# Designing a minibinder against a MarR family regulator

The target is a MarR family transcriptional regulator from Roseobacteraceae, possibly just one domain of it.

Target sequence: MIPIREALQVTGLTEQQWRLLRVLEEFGPQDATKLAERASLLMPSQTRIVQNLSEKGYVTRRTNPEDRRRQVVSITAAGHQVLVKNAPKAREISDEVAAALGEEKVKMLVSILDDIIHM

Starting binder sequence: SIPRAVRAIVKLLREIGAAADDFLKSIGASPAERQAYADRMQDIINTAEAIAKVSSVEGQKKLARKVKSQFKNFVSDLAFAKMKALQ

The two are predicted to dock like this:
Amino acid sequence: MIPIREALQVTGLTEQQWRLLRVLEEFGPQDATKLAERASLLMPSQTRIVQNLSEKGYVTRRTNPEDRRRQVVSITAAGHQVLVKNAPKAREISDEVAAALGEEKVKMLVSILDDIIHM
Amino acid sequence: SIPRAVRAIVKLLREIGAAADDFLKSIGASPAERQAYADRMQDIINTAEAIAKVSSVEGQKKLARKVKSQFKNFVSDLAFAKMKALQ
């Protein structure tokens, strides 16, 4: 049995690169401004990370014909596969993190935020 | 009330931030990495505090969505940090 981590491409990705792929997988193709907002990135950082991921073949960019400074970013099949191959371990570790942070506190925080969002 | 909700959010974020620092220590994070996460948590807290300073409901909702997104990304990055540490 080959350990998942040996075949895994996570060692070649930063936290911000991983986060950006996850946002694209969750919300689909989106303009660069919205992607930066959802990924909690400043625009210069988003631009650099998208360039790096594009070079790795994990995302594509298309220029908005109505505003050349706005581009739409999409995840590729290869980018999707990086997420899929890591999804079970990533979920396990995310549950561990939530427990370490305090599951009830995290739930309460999200609940209060959701109350505001949905008022 | 919005001010009461914001105070609860900030209190929870501070407690969660302290737990996050303990988690980062447990996985061998450097002092610089721990400080970067502490700074990110403070940014989230600042965004949450801004909710109480905005009078419009739509502004309050927008900021709350931003806090939720920032927090979700904070947790995701912690999970990724653990995942890389296991390599």
């Amino acid at each position: 049995m080959i350990p998942i981590r040996e075949a895994l491409q996570v060692t070649g990705l930063t936290e911000q690169q991983w986060r950006l792929l996850r946002v694209l997988e969750e919300f689909g193709p989106q303009d660069a401004t919205k992607l930066a907002e959802r990924a909690s990135l400043l625009m210069p950082s988003q631009t650099r990370i998208v360039q790096n991921l594009s070079e790795k073949g994990y995302v594509t960019r298309r220029t908005n014909p109505e505003d050349r400074r706005r581009q739409v970013v999409s995840i590729t099949a290869a980018g999707h596969q990086v997420l899929v191959k890591n999804a079970p371990k990533a979920r396990e570790i995310s549950d561990e993190v939530a427990a370490a942070l305090g599951e009830e506190k995290v739930k309460m925080l999200v609940s209060i935020l959701d109350d505001i969002i949905h008022m | 009330s919005i001010p009461r909700a914001v105070r609860a959010i900030v209190k929870l974020l501070r407690e969660i931030g302290a737990a996050a620092d303990d988690f980062l220590k447990s996985i061998g994070a450097s002092p610089a990495e721990r400080q970067a996460y502490a700074d990110r948590m403070q940014d989230i807290i600042n965004t949450a505090e801004a909710i109480a300073k905005v009078s419009s409901v739509e502004g309050q909702k927008k900021l709350a969505r931003k806090v939720k997104s920032q927090f979700k990304n904070f947790v995701s990055d912690l999970a990724f940090a653990k995942m890389k540490a296991l390599q």

All structures here are predicted, and every verdict on binding is computed from them rather than measured.

## Along the binder's third helix

Problem: How does the starting binder respond to Q60->V together with K84->W, near opposite ends of its third helix?

Solution: The variant performs about the same in silico, so the start remains the running best. Binder V60 meets target M119, as the glutamine does. Binder W84 trades a hydrogen bond to the backbone of target L13 for packing against target R5 and L8. These gains and losses may cancel.

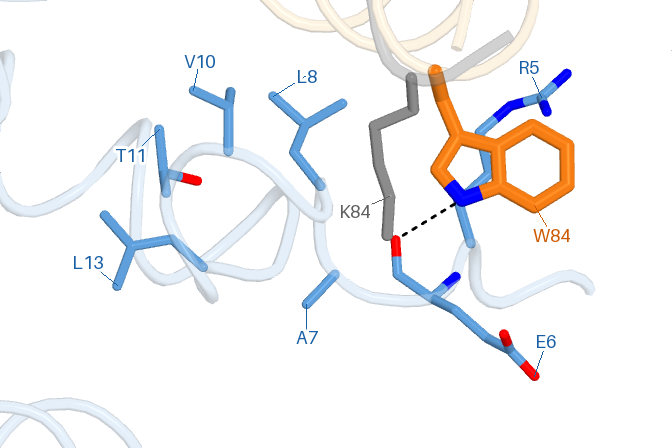
Binder K84->W near target R5, L8 and L13, with the old side chain in gray, the new one in orange and target residues in blue. Each close-up shows one of several predicted models, with close polar atoms joined by dashes; the discussion ignores those that don't recur across predictions.

Problem: What happens when R65->M removes a positive charge from the same helix?

Solution: Predicted binding is essentially unchanged, and R65 stays. Both side chains lie against target I117, which suggests that this contact uses arginine's hydrocarbon stem and has little need of its charge.

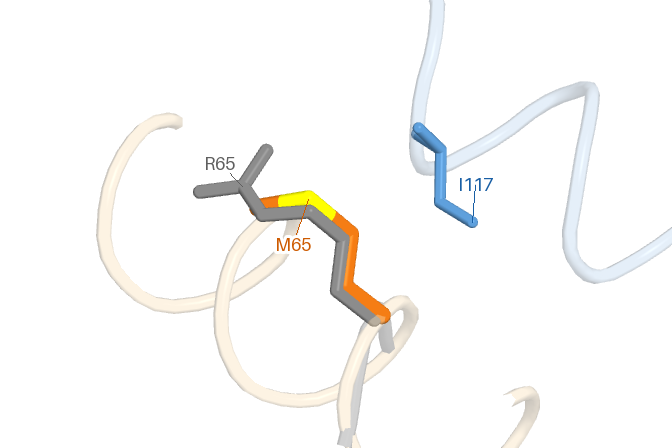
Binder R65->M beside target I117.

Problem: How do K66->N and S69->Q, midway along this helix, fare together?

Solution: The pair outperforms the start in silico and becomes the running best. Binder K66 has no consistent partner, while N66 just grazes target E37. Binder S69 hydrogen-bonds to the backbone of target R38, whereas the longer Q69 packs against that residue. The extra reach may help, but neither mutation is tested alone.

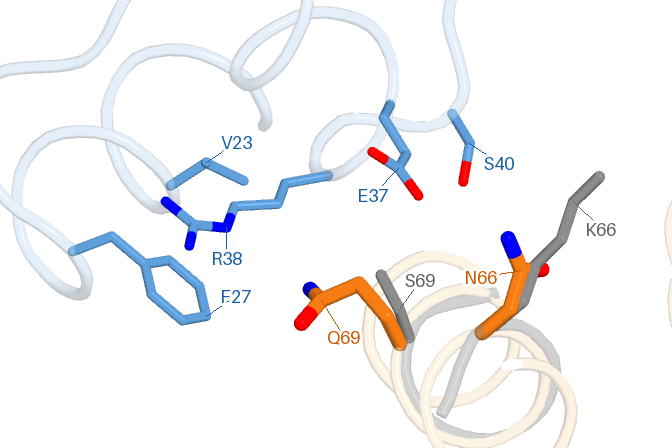
Binder S69->Q and K66->N with target F27, E37 and R38.

Problem: What is the effect of placing two tyrosines in the third helix, N66->Y and A79->Y?

Solution: This variant is predicted to bind worse than the running best and is set aside. Binder Y66 loses the faint contact with target E37. Binder Y79 keeps alanine's partners, target I93 and S94, and adds W18 and A90, while binder M83 loses its contact with target A90. The large ring may crowd its neighbours, although position 66 could also be responsible. Touching more of the target does not guarantee a better prediction.

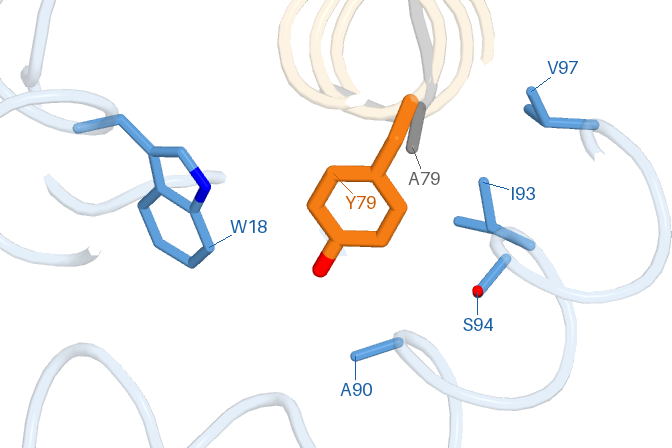
Binder A79->Y among target W18, A90, I93 and S94.

## Around target E15, R19 and R22

Problem: Binder E33, in the second helix, sits near the similarly charged target E15. What does E33->I do?

Solution: It makes no clear difference in silico and is not kept. Isoleucine removes the pairing of negative charges but finds no steady partner of its own. The repulsion may simply be mild, as it often is when water screens two charges.

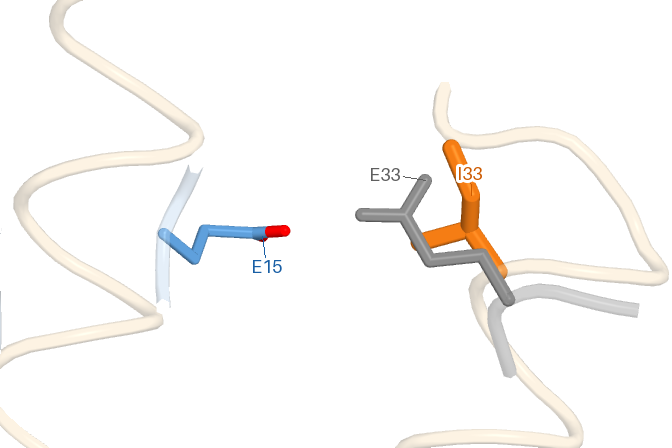
Binder E33->I and target E15.

Problem: How does S76->G, which removes a small polar side chain from the third helix, compare with the running best?

Solution: The variant is predicted to bind better, and G76 is carried forward. The serine lightly brushes target W18 and R22, and the glycine brushes only R22. Two salt bridges appear elsewhere, from binder D77 to target R22 and from binder R40 to target E15. Glycine usually costs helix stability, but here it may give nearby charged groups room to pair.

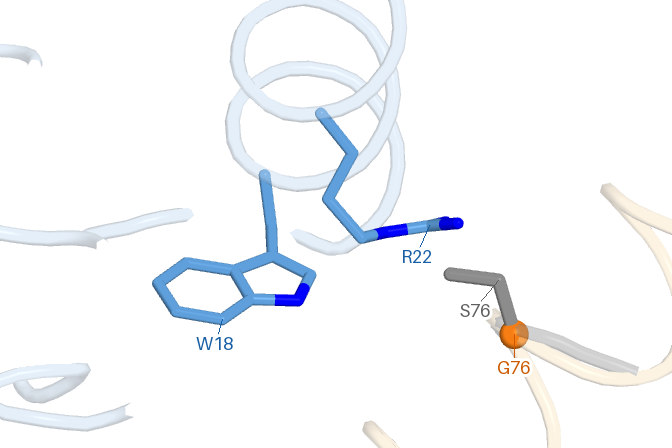
Binder S76->G next to target W18 and R22.

Problem: What follows from V75->A and D77->Y, on either side of that glycine?

Solution: Together they underperform in silico, and both are dropped. Binder Y77 rests against target E15 and R19 but cannot replace aspartate's salt bridges to target R19 and R22. Binder A75 gives up a light contact with target L101, and binder F80 loses target V10 and T14. Removing an acid beside two arginines is a likely cause, though the variant does not isolate it.

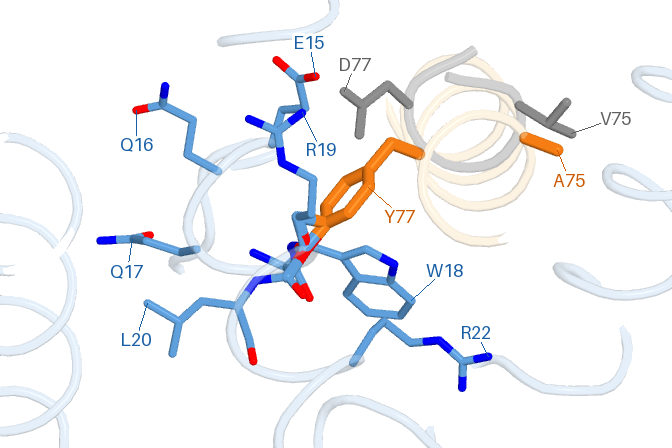
Binder D77->Y and V75->A, with target E15, W18, R19 and R22.

## The target's C-terminal helices and their surroundings

Problem: How does the binder take I9->W in its first helix, combined with K72->R in its third?

Solution: The result is a tie in silico, leaving the running best in place. Binder I9 contacts target L109, I112 and L113; the bulkier W9 keeps only I112 of these and reaches I116. Binder R72 preserves lysine's salt bridge to target E26. One set of hydrophobic contacts seems to substitute for another.

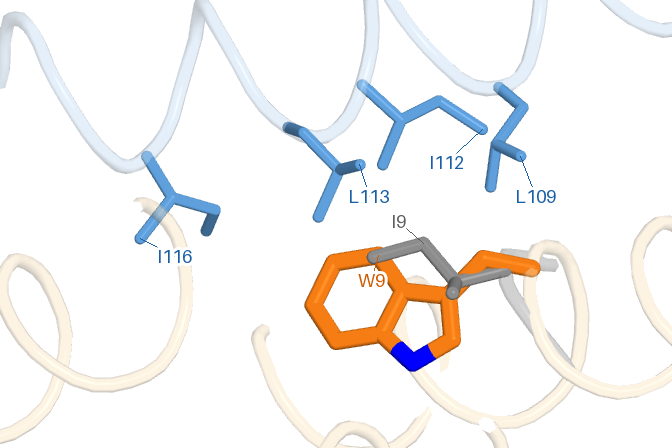
Binder I9->W with target L109, I112, L113 and I116.

Problem: What comes of pairing Y37->K in the second helix with A79->V in the third?

Solution: This variant outperforms the running best in silico and replaces it. At binder position 37, a hydrogen bond to target E15 becomes a salt bridge. Binder V79 retains target I93 and S94 and adds A90 and V97. Valine plausibly fills this largely nonpolar patch without the bulk of the earlier tyrosine, but the charge pair could equally explain the gain.

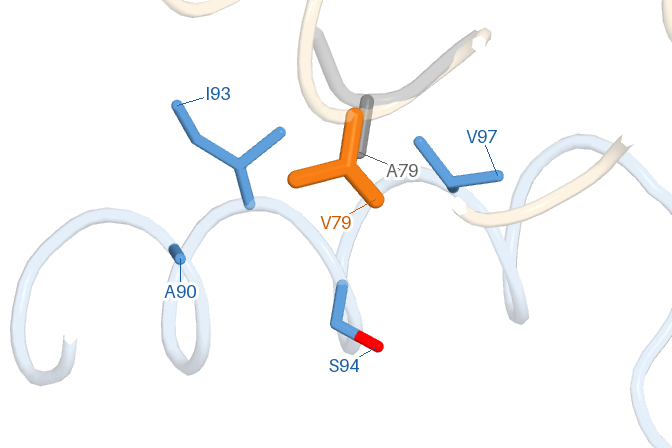
Binder A79->V among target A90, I93, S94 and V97.

Problem: Binder K61, early in the third helix, faces the end of the target chain. How does K61->F fare?

Solution: Predicted binding stays about level, so K61 is retained. The lysine lies against target I117 and M119 and hydrogen-bonds to the M119 backbone. Phenylalanine keeps only I117, and binder V57 and Q60 also let go of target M119. This terminal residue may therefore contribute little.

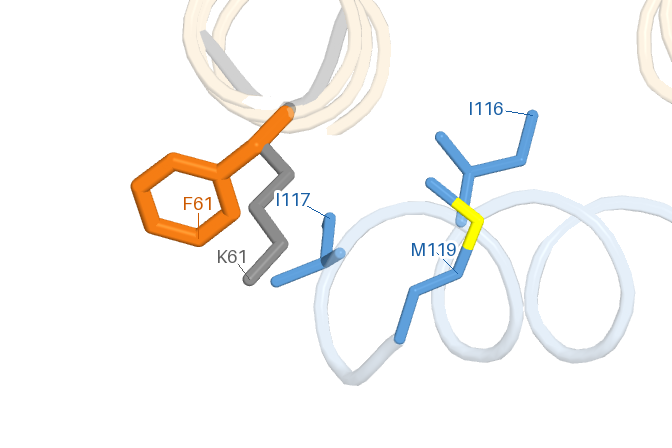
Binder K61->F near target I116, I117 and M119.

Problem: What do A20->G in the first helix and N46->D in the second do together?

Solution: They leave performance in silico much as it is, and neither is adopted. Binder position 20 only skims target L101 with either residue, and position 46 has no lasting target contact before or after. Both appear peripheral to the interface.

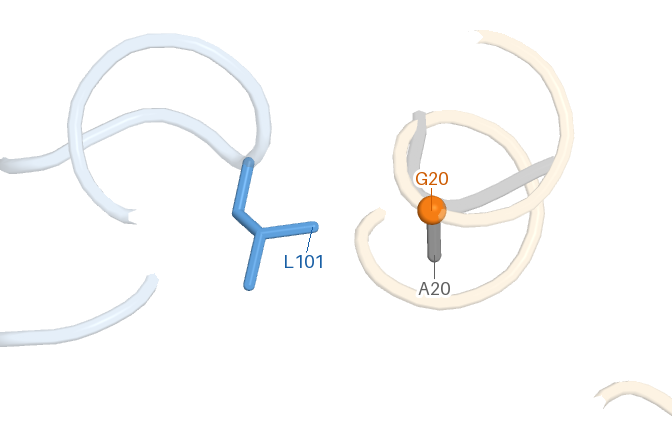
Binder A20->G beside target L101.

Problem: What about the neighbouring mutation A19->G on its own?

Solution: The variant is predicted to bind about as well as the running best, which keeps A19. Alanine's methyl group sits against target L101, whereas glycine makes only glancing contact with target A100 and L101. That small piece of packing seems dispensable.

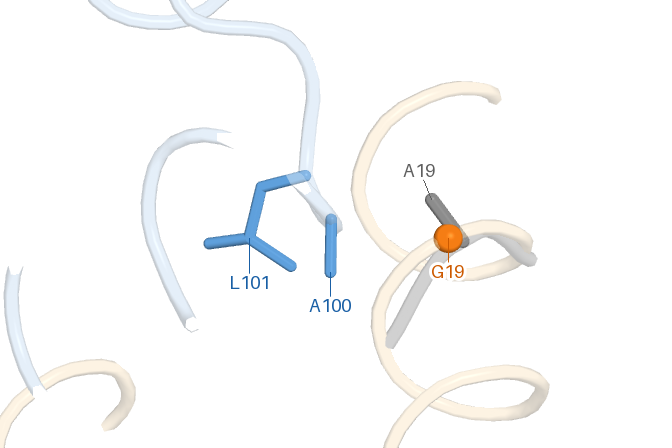
Binder A19->G with target A100 and L101.

Problem: How does K68->F, exchanging a charge for a ring in the third helix, affect the design?

Solution: In silico the two are roughly even, and K68 stays. The lysine forms a salt bridge with target D114 and touches I117, while phenylalanine instead meets target V110 and L113. With both acidic and nonpolar target residues in reach, new packing may offset the lost charge pair.

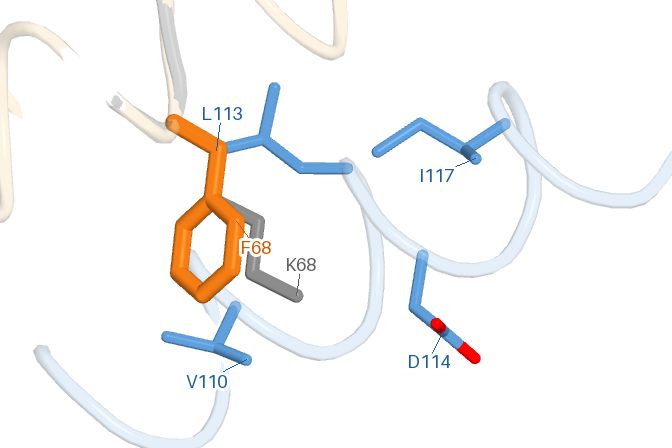
Binder K68->F among target V110, L113, D114 and I117.

Problem: What happens when K61->E reverses the charge facing the target's tail?

Solution: Predicted binding hardly moves, and the running best stands. Like phenylalanine at this position, glutamate keeps target I117 but loses both the packing and the backbone hydrogen bond with target M119. Basic, aromatic and acidic residues all fare similarly, which points to a tolerant site.

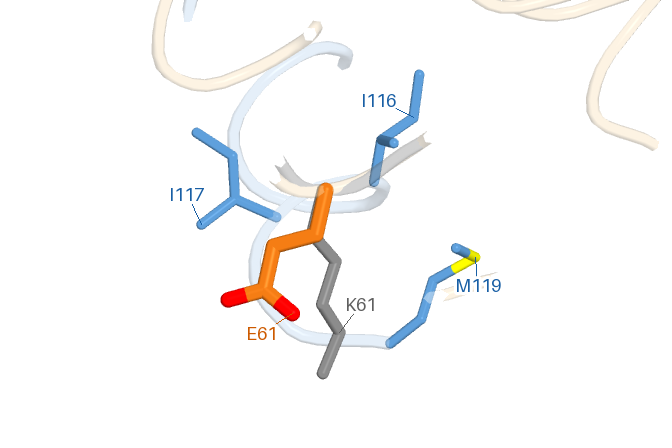
Binder K61->E near target I116, I117 and M119.

Problem: Binder A19 in the first helix and L78 in the third both touch target L101. What results from A19->R with L78->A?

Solution: The variant is predicted to bind far worse and is rejected. Binder L78 packs against target V97 and L101, but A78 loses both and only grazes S94. Binder R19 still contacts target L101 and adds a hydrogen bond to the backbone of target A100. The whole binder shifts on the target, with its F80 now meeting target V110. Losing a central hydrophobic anchor is a plausible explanation, although the long, charged arginine may also force the move.

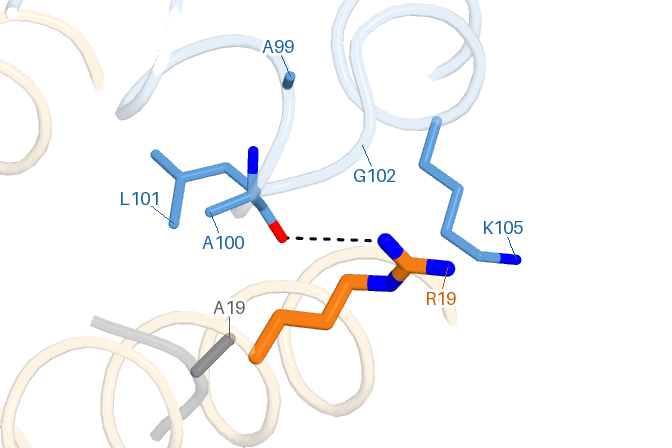
Binder A19->R with target A100, L101 and K105.

Problem: How do I9->M in the first helix and K84->V at the end of the third perform?

Solution: They roughly match the running best in silico and are not carried forward. Binder M9 covers the same target residues as isoleucine, L109, I112 and L113, as might be expected of a flexible nonpolar chain. Binder V84 gives up only a marginal contact with target V10. Elsewhere, the salt bridge from binder R40 to target E15 disappears with no evident net cost.

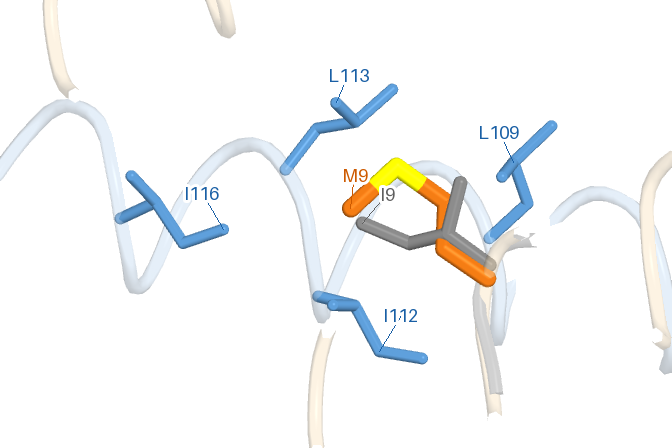
Binder I9->M with target L109, I112, L113 and I116.

## The interface as a whole

The overall best design carries Y37->K, K66->N, S69->Q, S76->G and A79->V, and is predicted to bind far better than the start. Its interface is modelled with confidence.

Final binder sequence: SIPRAVRAIVKLLREIGAAADDFLKSIGASPAERQAKADRMQDIINTAEAIAKVSSVEGQKKLARNVKQQFKNFVGDLVFAKMKALQ

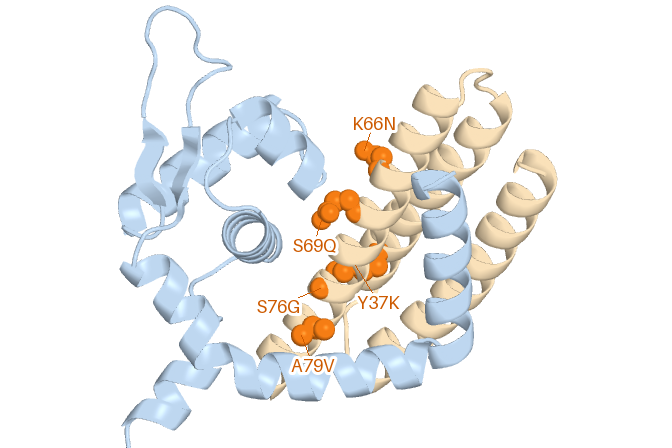
The final complex, with the target in pale blue, the binder in pale orange and side chains that differ from the start as orange spheres.

The predictions favor a continuous nonpolar face against the target's C-terminal helices. Binder I9, L12, I16 and F71 surround target L109, binder L78 covers target V97 and L101, and binder V79, F80 and M83 extend the surface toward target I93 and W18. Position 9 accepts several hydrophobic shapes, while paired mutations suggest keeping leucine at 78 and a compact branched residue at 79.

Beside this face, the favored design matches charges: binder K37 with target E15, binder D77 with target R19, and binder K72 with target E26. It also places binder Q69 against target R38 and has glycine at binder position 76, the only improvement traced to a single mutation. Binder positions 33, 61, 65 and 68 tolerate the changes in chemistry tried there.

The combinations to avoid, according to the predictions, are tyrosines at binder positions 66 and 79, loss of the acid at 77 alongside a smaller residue at 75, and above all alanine at 78 together with arginine at 19.